# Fitting a nanobody to the helical face of an ANTAR domain protein

How can a binder cover a greasy surface while also accommodating the charges beside it? The site on this ANTAR domain-containing protein from Streptomyces mixes leucine, valine and methionine with arginine, aspartate and histidine, mostly on helices. Burying nonpolar groups generally helps, but burying a charge without a partner is costly.

The target sequence is: MRAGEVAWGDDLLDPAVVELRAEIARLRRGLSDRAVIDQALGMMMALVPCPHEQAGDLLMDVARRCGLSRREVAVALVATSEGSPFPEHLDHALRGALRRLHKAEGKS

The starting nanobody is: EVQLVESGGGLVEAGGSLRLSCVASGLFAQYYDRAWFRQVPGQEREFVSHIRSDDGSTYYADSVKGRFTISRDNAKNAMYLQMNELKPDDTAVYYCAALLLGNPDYRRASAYGFWGQGTQVTVSS

This is the structural model for those sequences.
Amino acid sequence: MRAGEVAWGDDLLDPAVVELRAEIARLRRGLSDRAVIDQALGMMMALVPCPHEQAGDLLMDVARRCGLSRREVAVALVATSEGSPFPEHLDHALRGALRRLHKAEGKS
Amino acid sequence: EVQLVESGGGLVEAGGSLRLSCVASGLFAQYYDRAWFRQVPGQEREFVSHIRSDDGSTYYADSVKGRFTISRDNAKNAMYLQMNELKPDDTAVYYCAALLLGNPDYRRASAYGFWGQGTQVTVSS
């Protein structure tokens, strides 16, 4: 027992430890989100095919039109490579995005 | 990537009929318009017919209008060309081809990104 000890006993309540754990959690979520988005971009680059920038534009277009995050669209797209059906509303949005992509290329 | 396999070619007498099939595979196959082209040795590929993936609109070369009908079965990722009233001039290798939807250049072979290996159609007189 240490007389005059500063209250160091509960590391779970230490503000510095709480902040570091929150930062680690944010970084882990960011890495996970980037991984699935990168998989979806790679699929579009290979399967459409298209350059990386255009794959990003397609993903964002679908996400915006469906009111979803890019992550949510990417999860659905990657799931199709594992045999899951692509949801009809995402399929419809992707068709529109592909038409708009070609239209933009025609203007240049 | 889209892979295309044609079938249904053969030898038929003038005035007869054939039905060509084209089965597509690949994750994004449904996002491509489909077409038939044909080629006689020593000549460039000639546009025959096109079907849009989004609304099913069909287009034909003047030389085949009224005799040929393009159709699709989306559940099977399949496209068909019903060829009636065949003429010796229809003799060619027939190719299935895929064009990213929205591209307006559907009559130009150079616009198509994916091609089958072709099926021979021979019309005897």

All structures and effects on binding described here are computed predictions, with no laboratory measurement behind them. Residues are numbered sequentially along each chain, not by an antibody scheme. Every change is made in the nanobody, whose binding loops are CDR1, CDR2 and CDR3. Each candidate is built from and compared with the reference, the best design up to that point.

## The loops along the target's helices

What does glycine in place of Ser53 do in CDR2? Predicted affinity is essentially unchanged, and the starting design remains the reference. Serine only grazes the target's Arg95, as does glycine, so the hydroxyl appears to contribute little. Elsewhere, the binder's Leu27 picks up contact with the target's Met43, to no evident benefit.

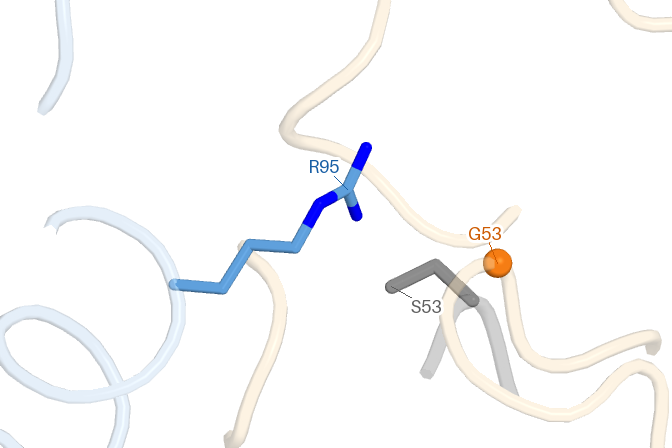
Glycine in place of Ser53 near Arg95, with the old side chain gray, the new one orange and target residues blue. Only one of the repeated predictions is pictured each time, with dashes for its possible hydrogen bonds; the description keeps to bonds found in a majority of the models.

How does a candidate fare with leucine in place of Tyr31 and tyrosine in place of Gly102? It ranks far lower and is dropped. In CDR1, Tyr31 hydrogen-bonds to the target's Asp91 and lies against its Leu94, Arg95 and Leu98. In CDR3, Gly102 skims the target's Arg99 and His102. The candidate has no reliable modelled placement, so lost ring packing and crowding at the glycine are both only possibilities.

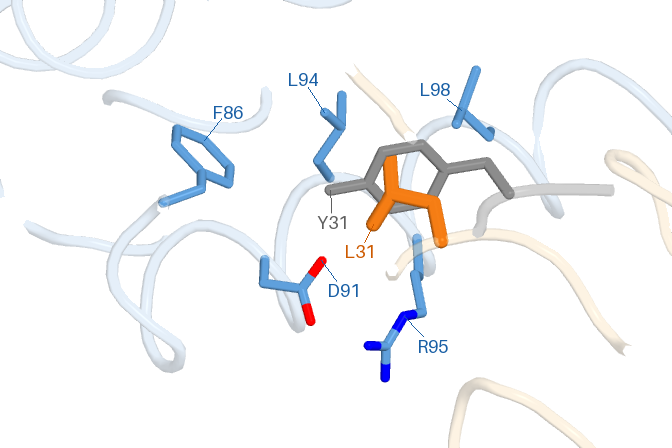
Leucine in place of Tyr31, with the target's Phe86, Asp91, Leu94, Arg95 and Leu98.

What follows from serine in place of Asn103 and valine in place of Asp105, both in CDR3? The ranking holds about level, and neither is kept. Serine loosens the contact that asparagine makes with the target's His102, while the binder's Leu101 gains a backbone hydrogen bond to that histidine, perhaps compensating. Neither residue at position 105 touches the target steadily.

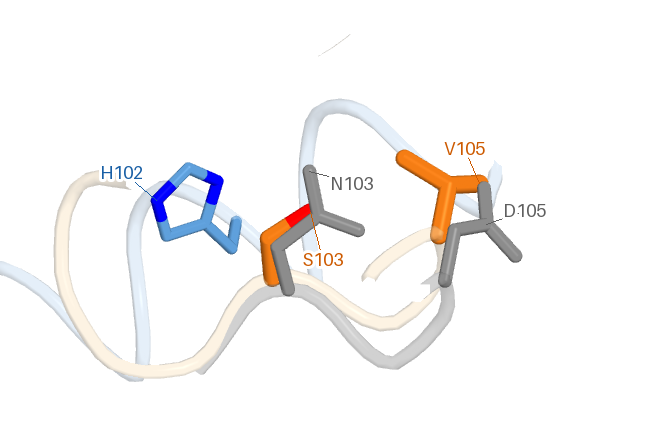
Serine in place of Asn103 and valine in place of Asp105, with the target's His102.

What about glycine in place of Leu27, with asparagine in place of Ser53? The pair is predicted to impair binding and is set aside. Leu27, in CDR1, rests on the target's Leu47, and glycine has no side chain to offer there. That is a plausible cost, but the candidate's position is uncertain and the asparagine may contribute.

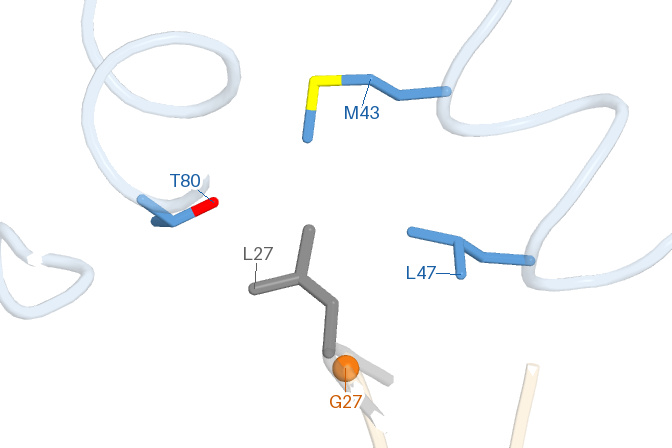
Glycine in place of Leu27, with the target's Met43, Leu47 and Thr80.

How do phenylalanine in place of Tyr31 and valine in place of Ser53 compare with the reference? They are computed to be roughly neutral and are not adopted. Phenylalanine gives up the hydrogen bond to the target's Asp91 but keeps the ring packing and reaches its Phe86. Valine stays marginal. The binder's Gln30 now bonds to Asp91, and its Asp54 pairs with the target's Arg95, so the tyrosine hydroxyl looks replaceable.

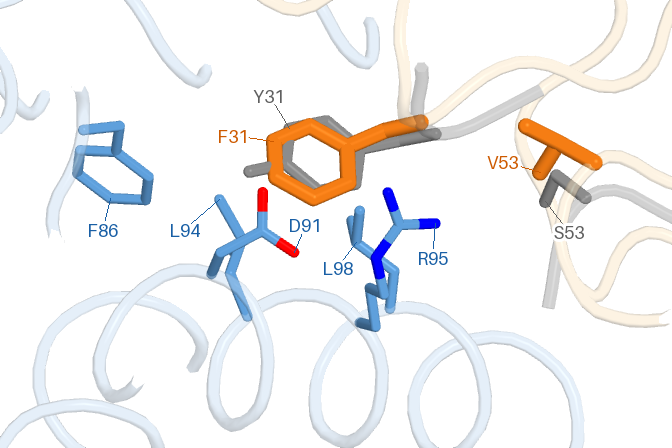
Phenylalanine in place of Tyr31 and valine in place of Ser53, with the target's Phe86, Asp91, Leu94, Arg95 and Leu98.

What is the effect of glutamate in place of Asp54 and tyrosine in place of Leu100? Predicted affinity falls, and the reference stands. Asp54, in CDR2, forms a salt bridge with the target's Arg99, while Leu100, in CDR3, sits against its Val48 and Leu98. Both replacements are larger and might fit poorly, though no dependable model of the complex shows this.

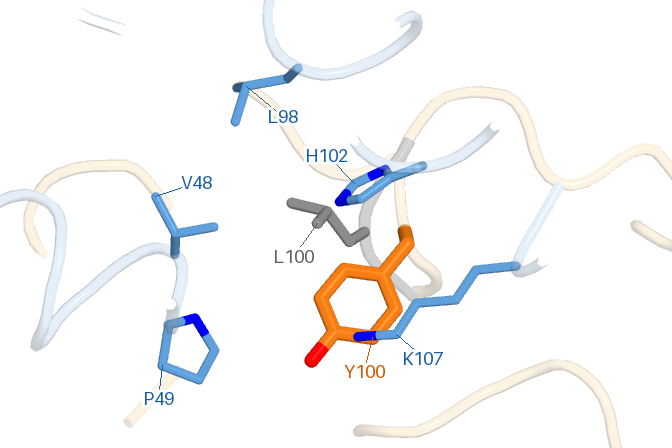
Tyrosine in place of Leu100, with the target's Val48, Pro49, Leu98, His102 and Lys107.

Where does a candidate rank with leucine in place of Tyr32 and arginine in place of Gly102? It ranks far lower, has no convincing placement and is discarded. Leucine cannot reproduce the hydrogen bonding of this CDR1 tyrosine to the target's backbone at Leu47 and Val48. Arginine would also bring bulk and positive charge near the target's Arg99. Either change could be responsible.

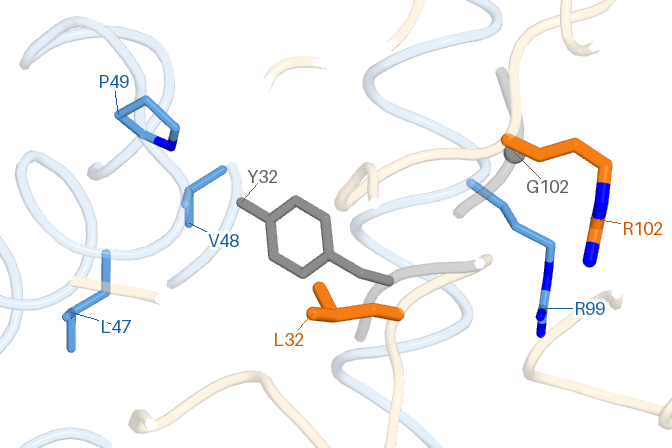
Arginine in place of Gly102 and leucine in place of Tyr32, laid onto the earlier design's pose, with the target's Leu47, Val48, Pro49 and Arg99.

What happens with isoleucine in place of Phe28 and valine in place of Leu100? The combination is computed to be unfavorable and is left behind. Phe28, in CDR1, covers the target's Leu47 and Leu77. Both new side chains are smaller and branch close to the backbone, so they may underfill the nonpolar surface, although their placement is unresolved.

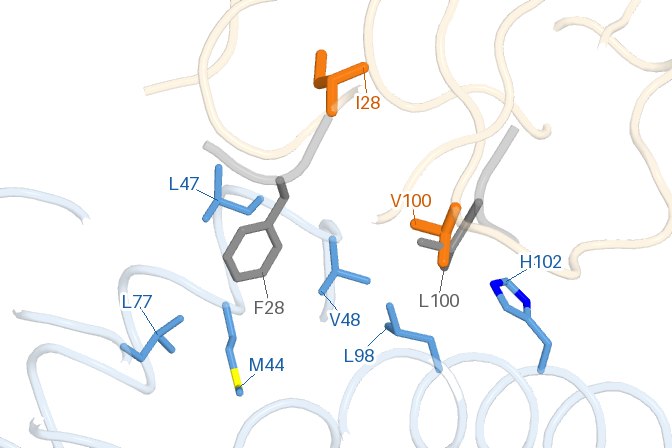
Valine in place of Leu100 and isoleucine in place of Phe28, with the target's Met44, Leu47, Val48, Leu77, Leu98 and His102.

## Around the target's Asp91, Arg95 and Pro49

How does the interface respond to arginine in place of Gln30 and isoleucine in place of Leu101? Predicted affinity rises, and this candidate becomes the reference. In CDR1, Arg30 keeps a backbone hydrogen bond to the target's Arg95 and adds a salt bridge with its Asp91, despite the like charge of Arg95 nearby. In CDR3, Ile101 retains the target's Arg95 and Leu98 but leaves Arg99. The binder's Asp54 also gains a salt bridge with Arg95. Charge pairing and altered packing could both contribute.

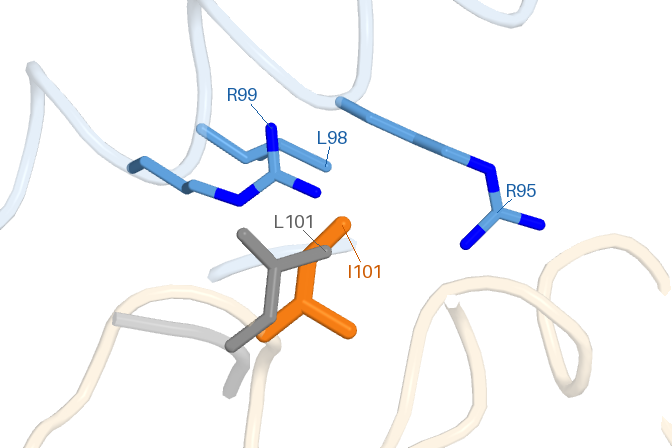
Isoleucine in place of Leu101, with the target's Arg95, Leu98 and Arg99.

What does valine in place of Tyr31 do alone? It is predicted to impair binding severely and is rejected. Tyrosine here spans the target's Leu47, Asp91, Leu94, Arg95 and Leu98, whereas the valine candidate finds no credible placement. Since phenylalanine was tolerated and the leucine candidate was not, the likely requirement is a broad aromatic ring.

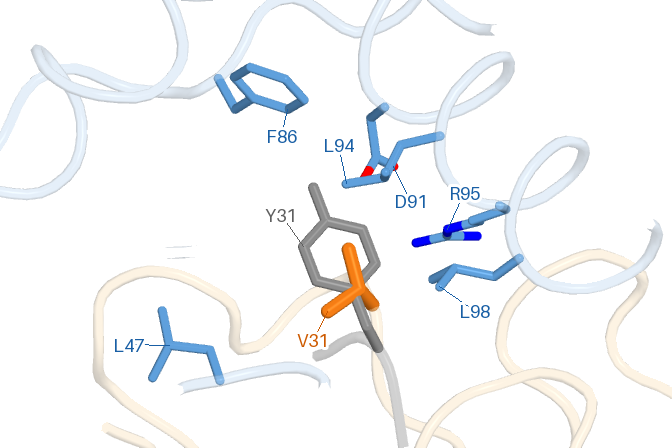
Valine in place of Tyr31, with the target's Leu47, Phe86, Asp91, Leu94, Arg95 and Leu98.

What comes of asparagine in place of Arg52 and arginine in place of Gly113? The candidate ranks higher and takes over as the reference. Arg52, in CDR2, lies close to the target's Arg99, and asparagine removes that likely repulsion without making a steady contact. In CDR3, Arg113 reaches the target's Pro49, which glycine does not touch. Their separate contributions are unknown.

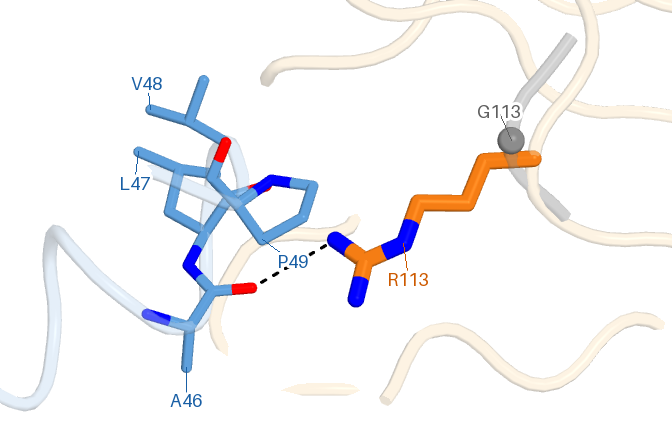
Arginine in place of Gly113, with the target's Ala46, Leu47, Val48 and Pro49.

How do leucine in place of Ile101 and alanine in place of Arg113 fare? Predicted affinity drops, so the reference keeps both residues. Leucine touches the target's Arg95 and Leu98 just as isoleucine does, but alanine is too short for its Pro49. That loss is the visible difference, though the shape of residue 101 may also matter.

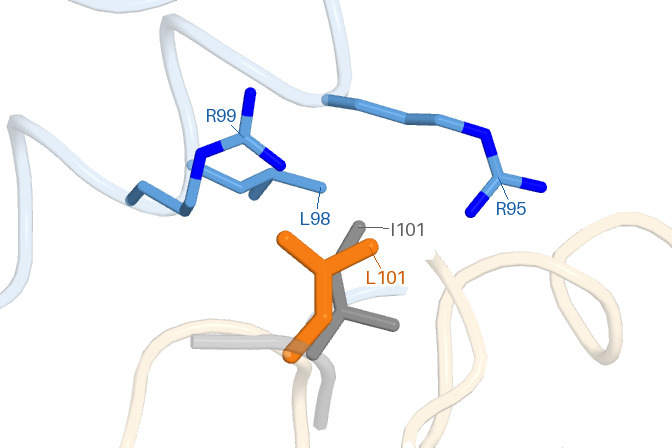
Leucine in place of Ile101, with the target's Arg95, Leu98 and Arg99.

What results from aspartate in place of Ser53 and leucine in place of Asn103? The pair is computed to be unfavorable and is not retained. Aspartate gains a salt bridge with the target's Arg95, and leucine maintains contact with its His102. However, the binder's Leu27 loses the target's Met43 and Thr80. An added ion pair may not repay packing lost elsewhere.

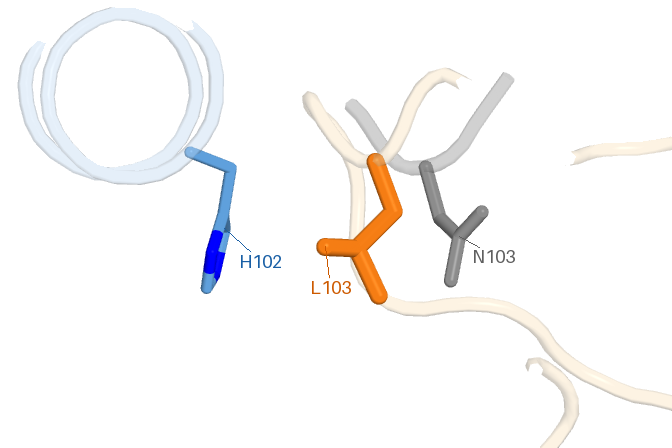
Leucine in place of Asn103, with the target's His102.

What about leucine in place of Ile101 together with glycine in place of Asn103? This candidate ranks lower, leaving the reference as it is. Leucine trades the target's Leu98 for Arg99, and glycine scarcely meets its His102. Both candidates that restore Leu101 rank lower, which suggests a preference for isoleucine without isolating it.

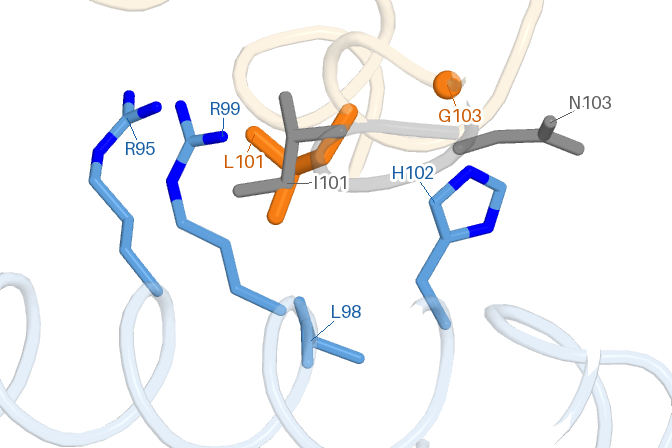
Leucine in place of Ile101 and glycine in place of Asn103, with the target's Arg95, Leu98, Arg99 and His102.

What is the effect of lysine in place of Arg30 and asparagine in place of Gly102? Predicted affinity falls sharply, and neither is kept. Lysine preserves the salt bridge to the target's Asp91 but loses the backbone hydrogen bond to its Arg95. Asparagine, like glycine, only brushes the target's Arg99 and His102. These contacts hardly explain so large a fall. Every candidate replacing Gly102 ranks far lower, so the loop may need glycine's flexibility, though each carries another change.

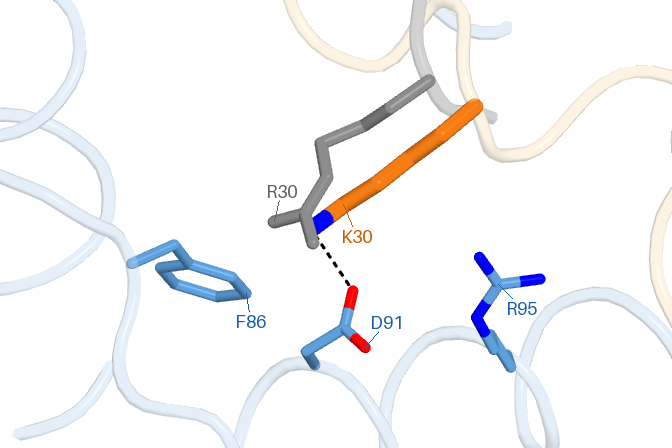
Lysine in place of Arg30, with the target's Phe86, Asp91 and Arg95.

## CDR1 and its surroundings on the target

How does a candidate fare with phenylalanine in place of Tyr31 and alanine in place of Asp54? It is predicted to improve binding and becomes the reference. The nanobody shifts, and Phe31, with no hydroxyl to bond to the target's Asp91, settles among its Leu47, Leu77, Thr80, Phe86 and Leu94. Alanine gives up salt bridges to the target's Arg95 and Arg99 and simply leans on Arg95, which now pairs with the binder's Asp33 and hydrogen-bonds to its Asn52.

The binder's Arg30 moves from the target's Arg95 to Thr80, while Leu27 leaves the target's Met43 and Thr80. The earlier Phe31 candidate was neutral, so the gain probably depends on this new setting.

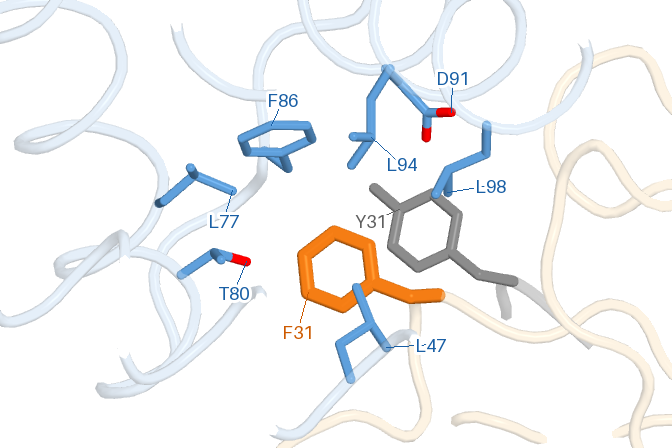
Phenylalanine in place of Tyr31, with the target's Leu47, Leu77, Thr80, Phe86, Asp91, Leu94 and Leu98.

What do isoleucine in place of Leu27 and phenylalanine in place of Tyr32 do? Predicted affinity rises, and both enter the reference. By now Tyr32 only packs against the target's Leu47, which phenylalanine can do without a polar hydroxyl. Isoleucine touches the target's Ser81 more lightly than leucine does. The binder's Phe31 gains the target's Met43, and Ala54 gains its Asp91, hinting at a closer overall fit.

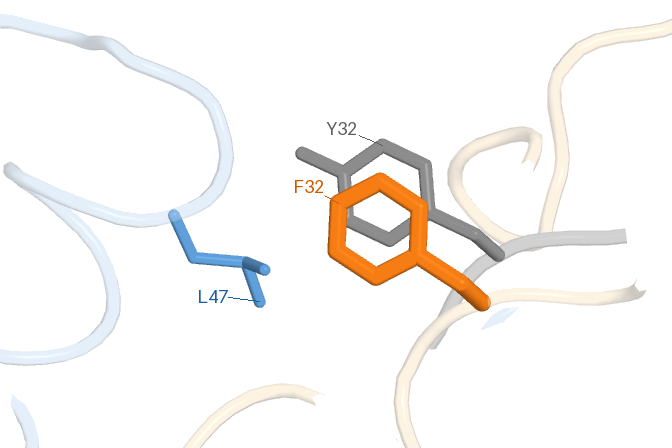
Phenylalanine in place of Tyr32, with the target's Leu47.

What happens with glutamine in place of Arg30, restoring the starting residue? The change is computed to be favorable and is carried forward. In the shifted arrangement, arginine has no salt bridge: it lies on the target's Thr80 and bonds to the backbone of its Gly83. Glutamine keeps Thr80, adds Pro85 and hydrogen-bonds to the target's backbone at Ser84 and Phe86. A neutral amide seems to suit this loop better, even though the newly gained Met43 and Asp91 contacts disappear.

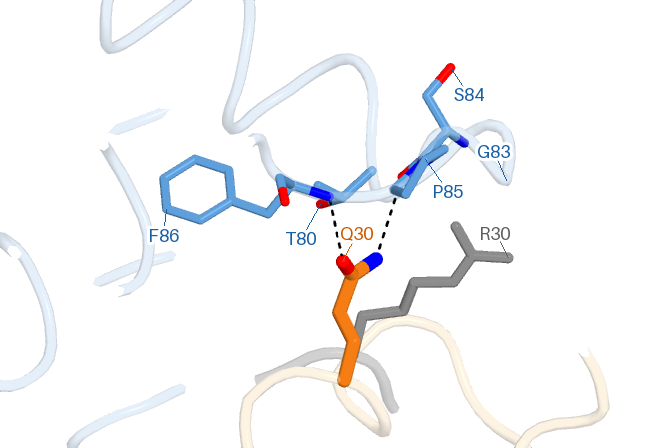
Glutamine in place of Arg30, with the target's Thr80, Gly83, Ser84, Pro85 and Phe86.

How do glutamate in place of Asp33 and arginine in place of Asp105 fare? The candidate ranks far lower and is not kept. In CDR1, glutamate loses aspartate's salt bridge to the target's Arg95. Arg105 pairs with the target's Glu105, where aspartate only skirts that end of the chain. The nanobody shifts, moving Phe28 from the target's Ala46 to Leu77 and Thr80. Gln30 leaves the target's Thr80 and Ser84 for a backbone bond to Arg95. The new ion pair apparently cannot offset this rearrangement.

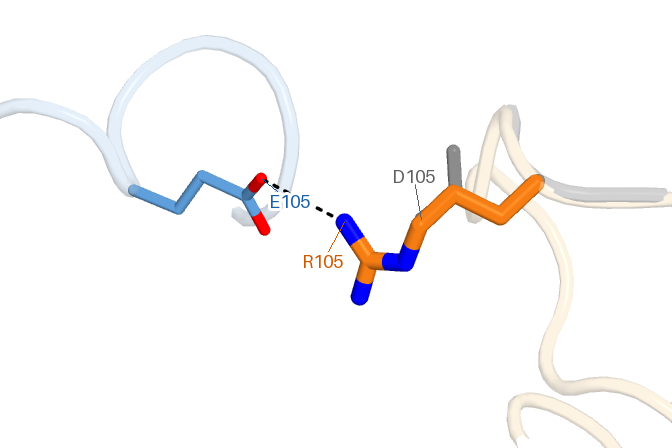
Arginine in place of Asp105, with the old binder laid onto the new pose and the target's Glu105 shown.

## What the target wants from a binder

The best design is the reference with Gln30 restored. It ranks far higher than the start, and its interface is predicted with confidence.

Its sequence is: EVQLVESGGGLVEAGGSLRLSCVASGIFAQFFDRAWFRQVPGQEREFVSHINSADGSTYYADSVKGRFTISRDNAKNAMYLQMNELKPDDTAVYYCAALLIGNPDYRRASAYRFWGQGTQVTVSS

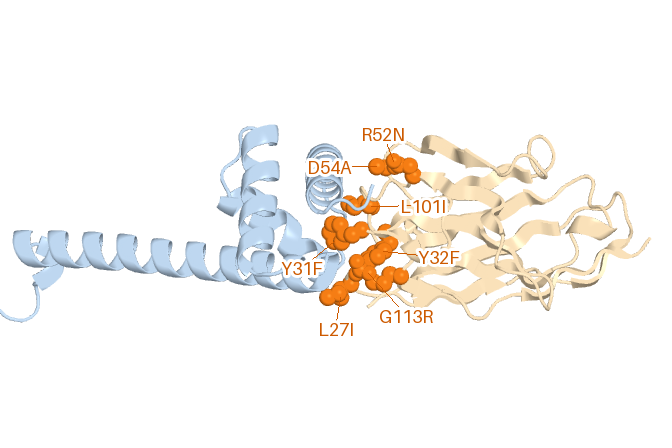
The whole final complex, with the target pale blue, the binder pale orange and side chains that differ from the start as orange spheres.

The predictions favor an aromatic CDR1 over the target's nonpolar patch. The binder's Phe31 sits among Leu47, Leu77, Thr80, Phe86 and Leu94, with Phe28 covering Met43, Ala46 and Leu47, and Phe32 also on Leu47. From CDR3, the aliphatic Leu100 and Ile101 extend this cover to the target's Val48, Leu94 and Leu98, while Pro104 rests on its Arg99 and His102.

Around that core, they favor polar groups with well-placed partners. The binder's Gln30 bonds to the target's backbone at Ser84 and Phe86, and its long Arg113 to the backbone at Leu47 and Val48. The short acid Asp33 and the neutral Asn52 hold the target's Arg95, with a small Ala54 alongside.

The predictions argue most directly against a small aliphatic residue at binder position 31. Paired changes also caution against replacing Gly102, resizing Leu100 or lengthening Asp33, and against positive charge near the target's Arg99. A new salt bridge is no guarantee of higher predicted affinity, especially when it comes with disturbed CDR1 packing.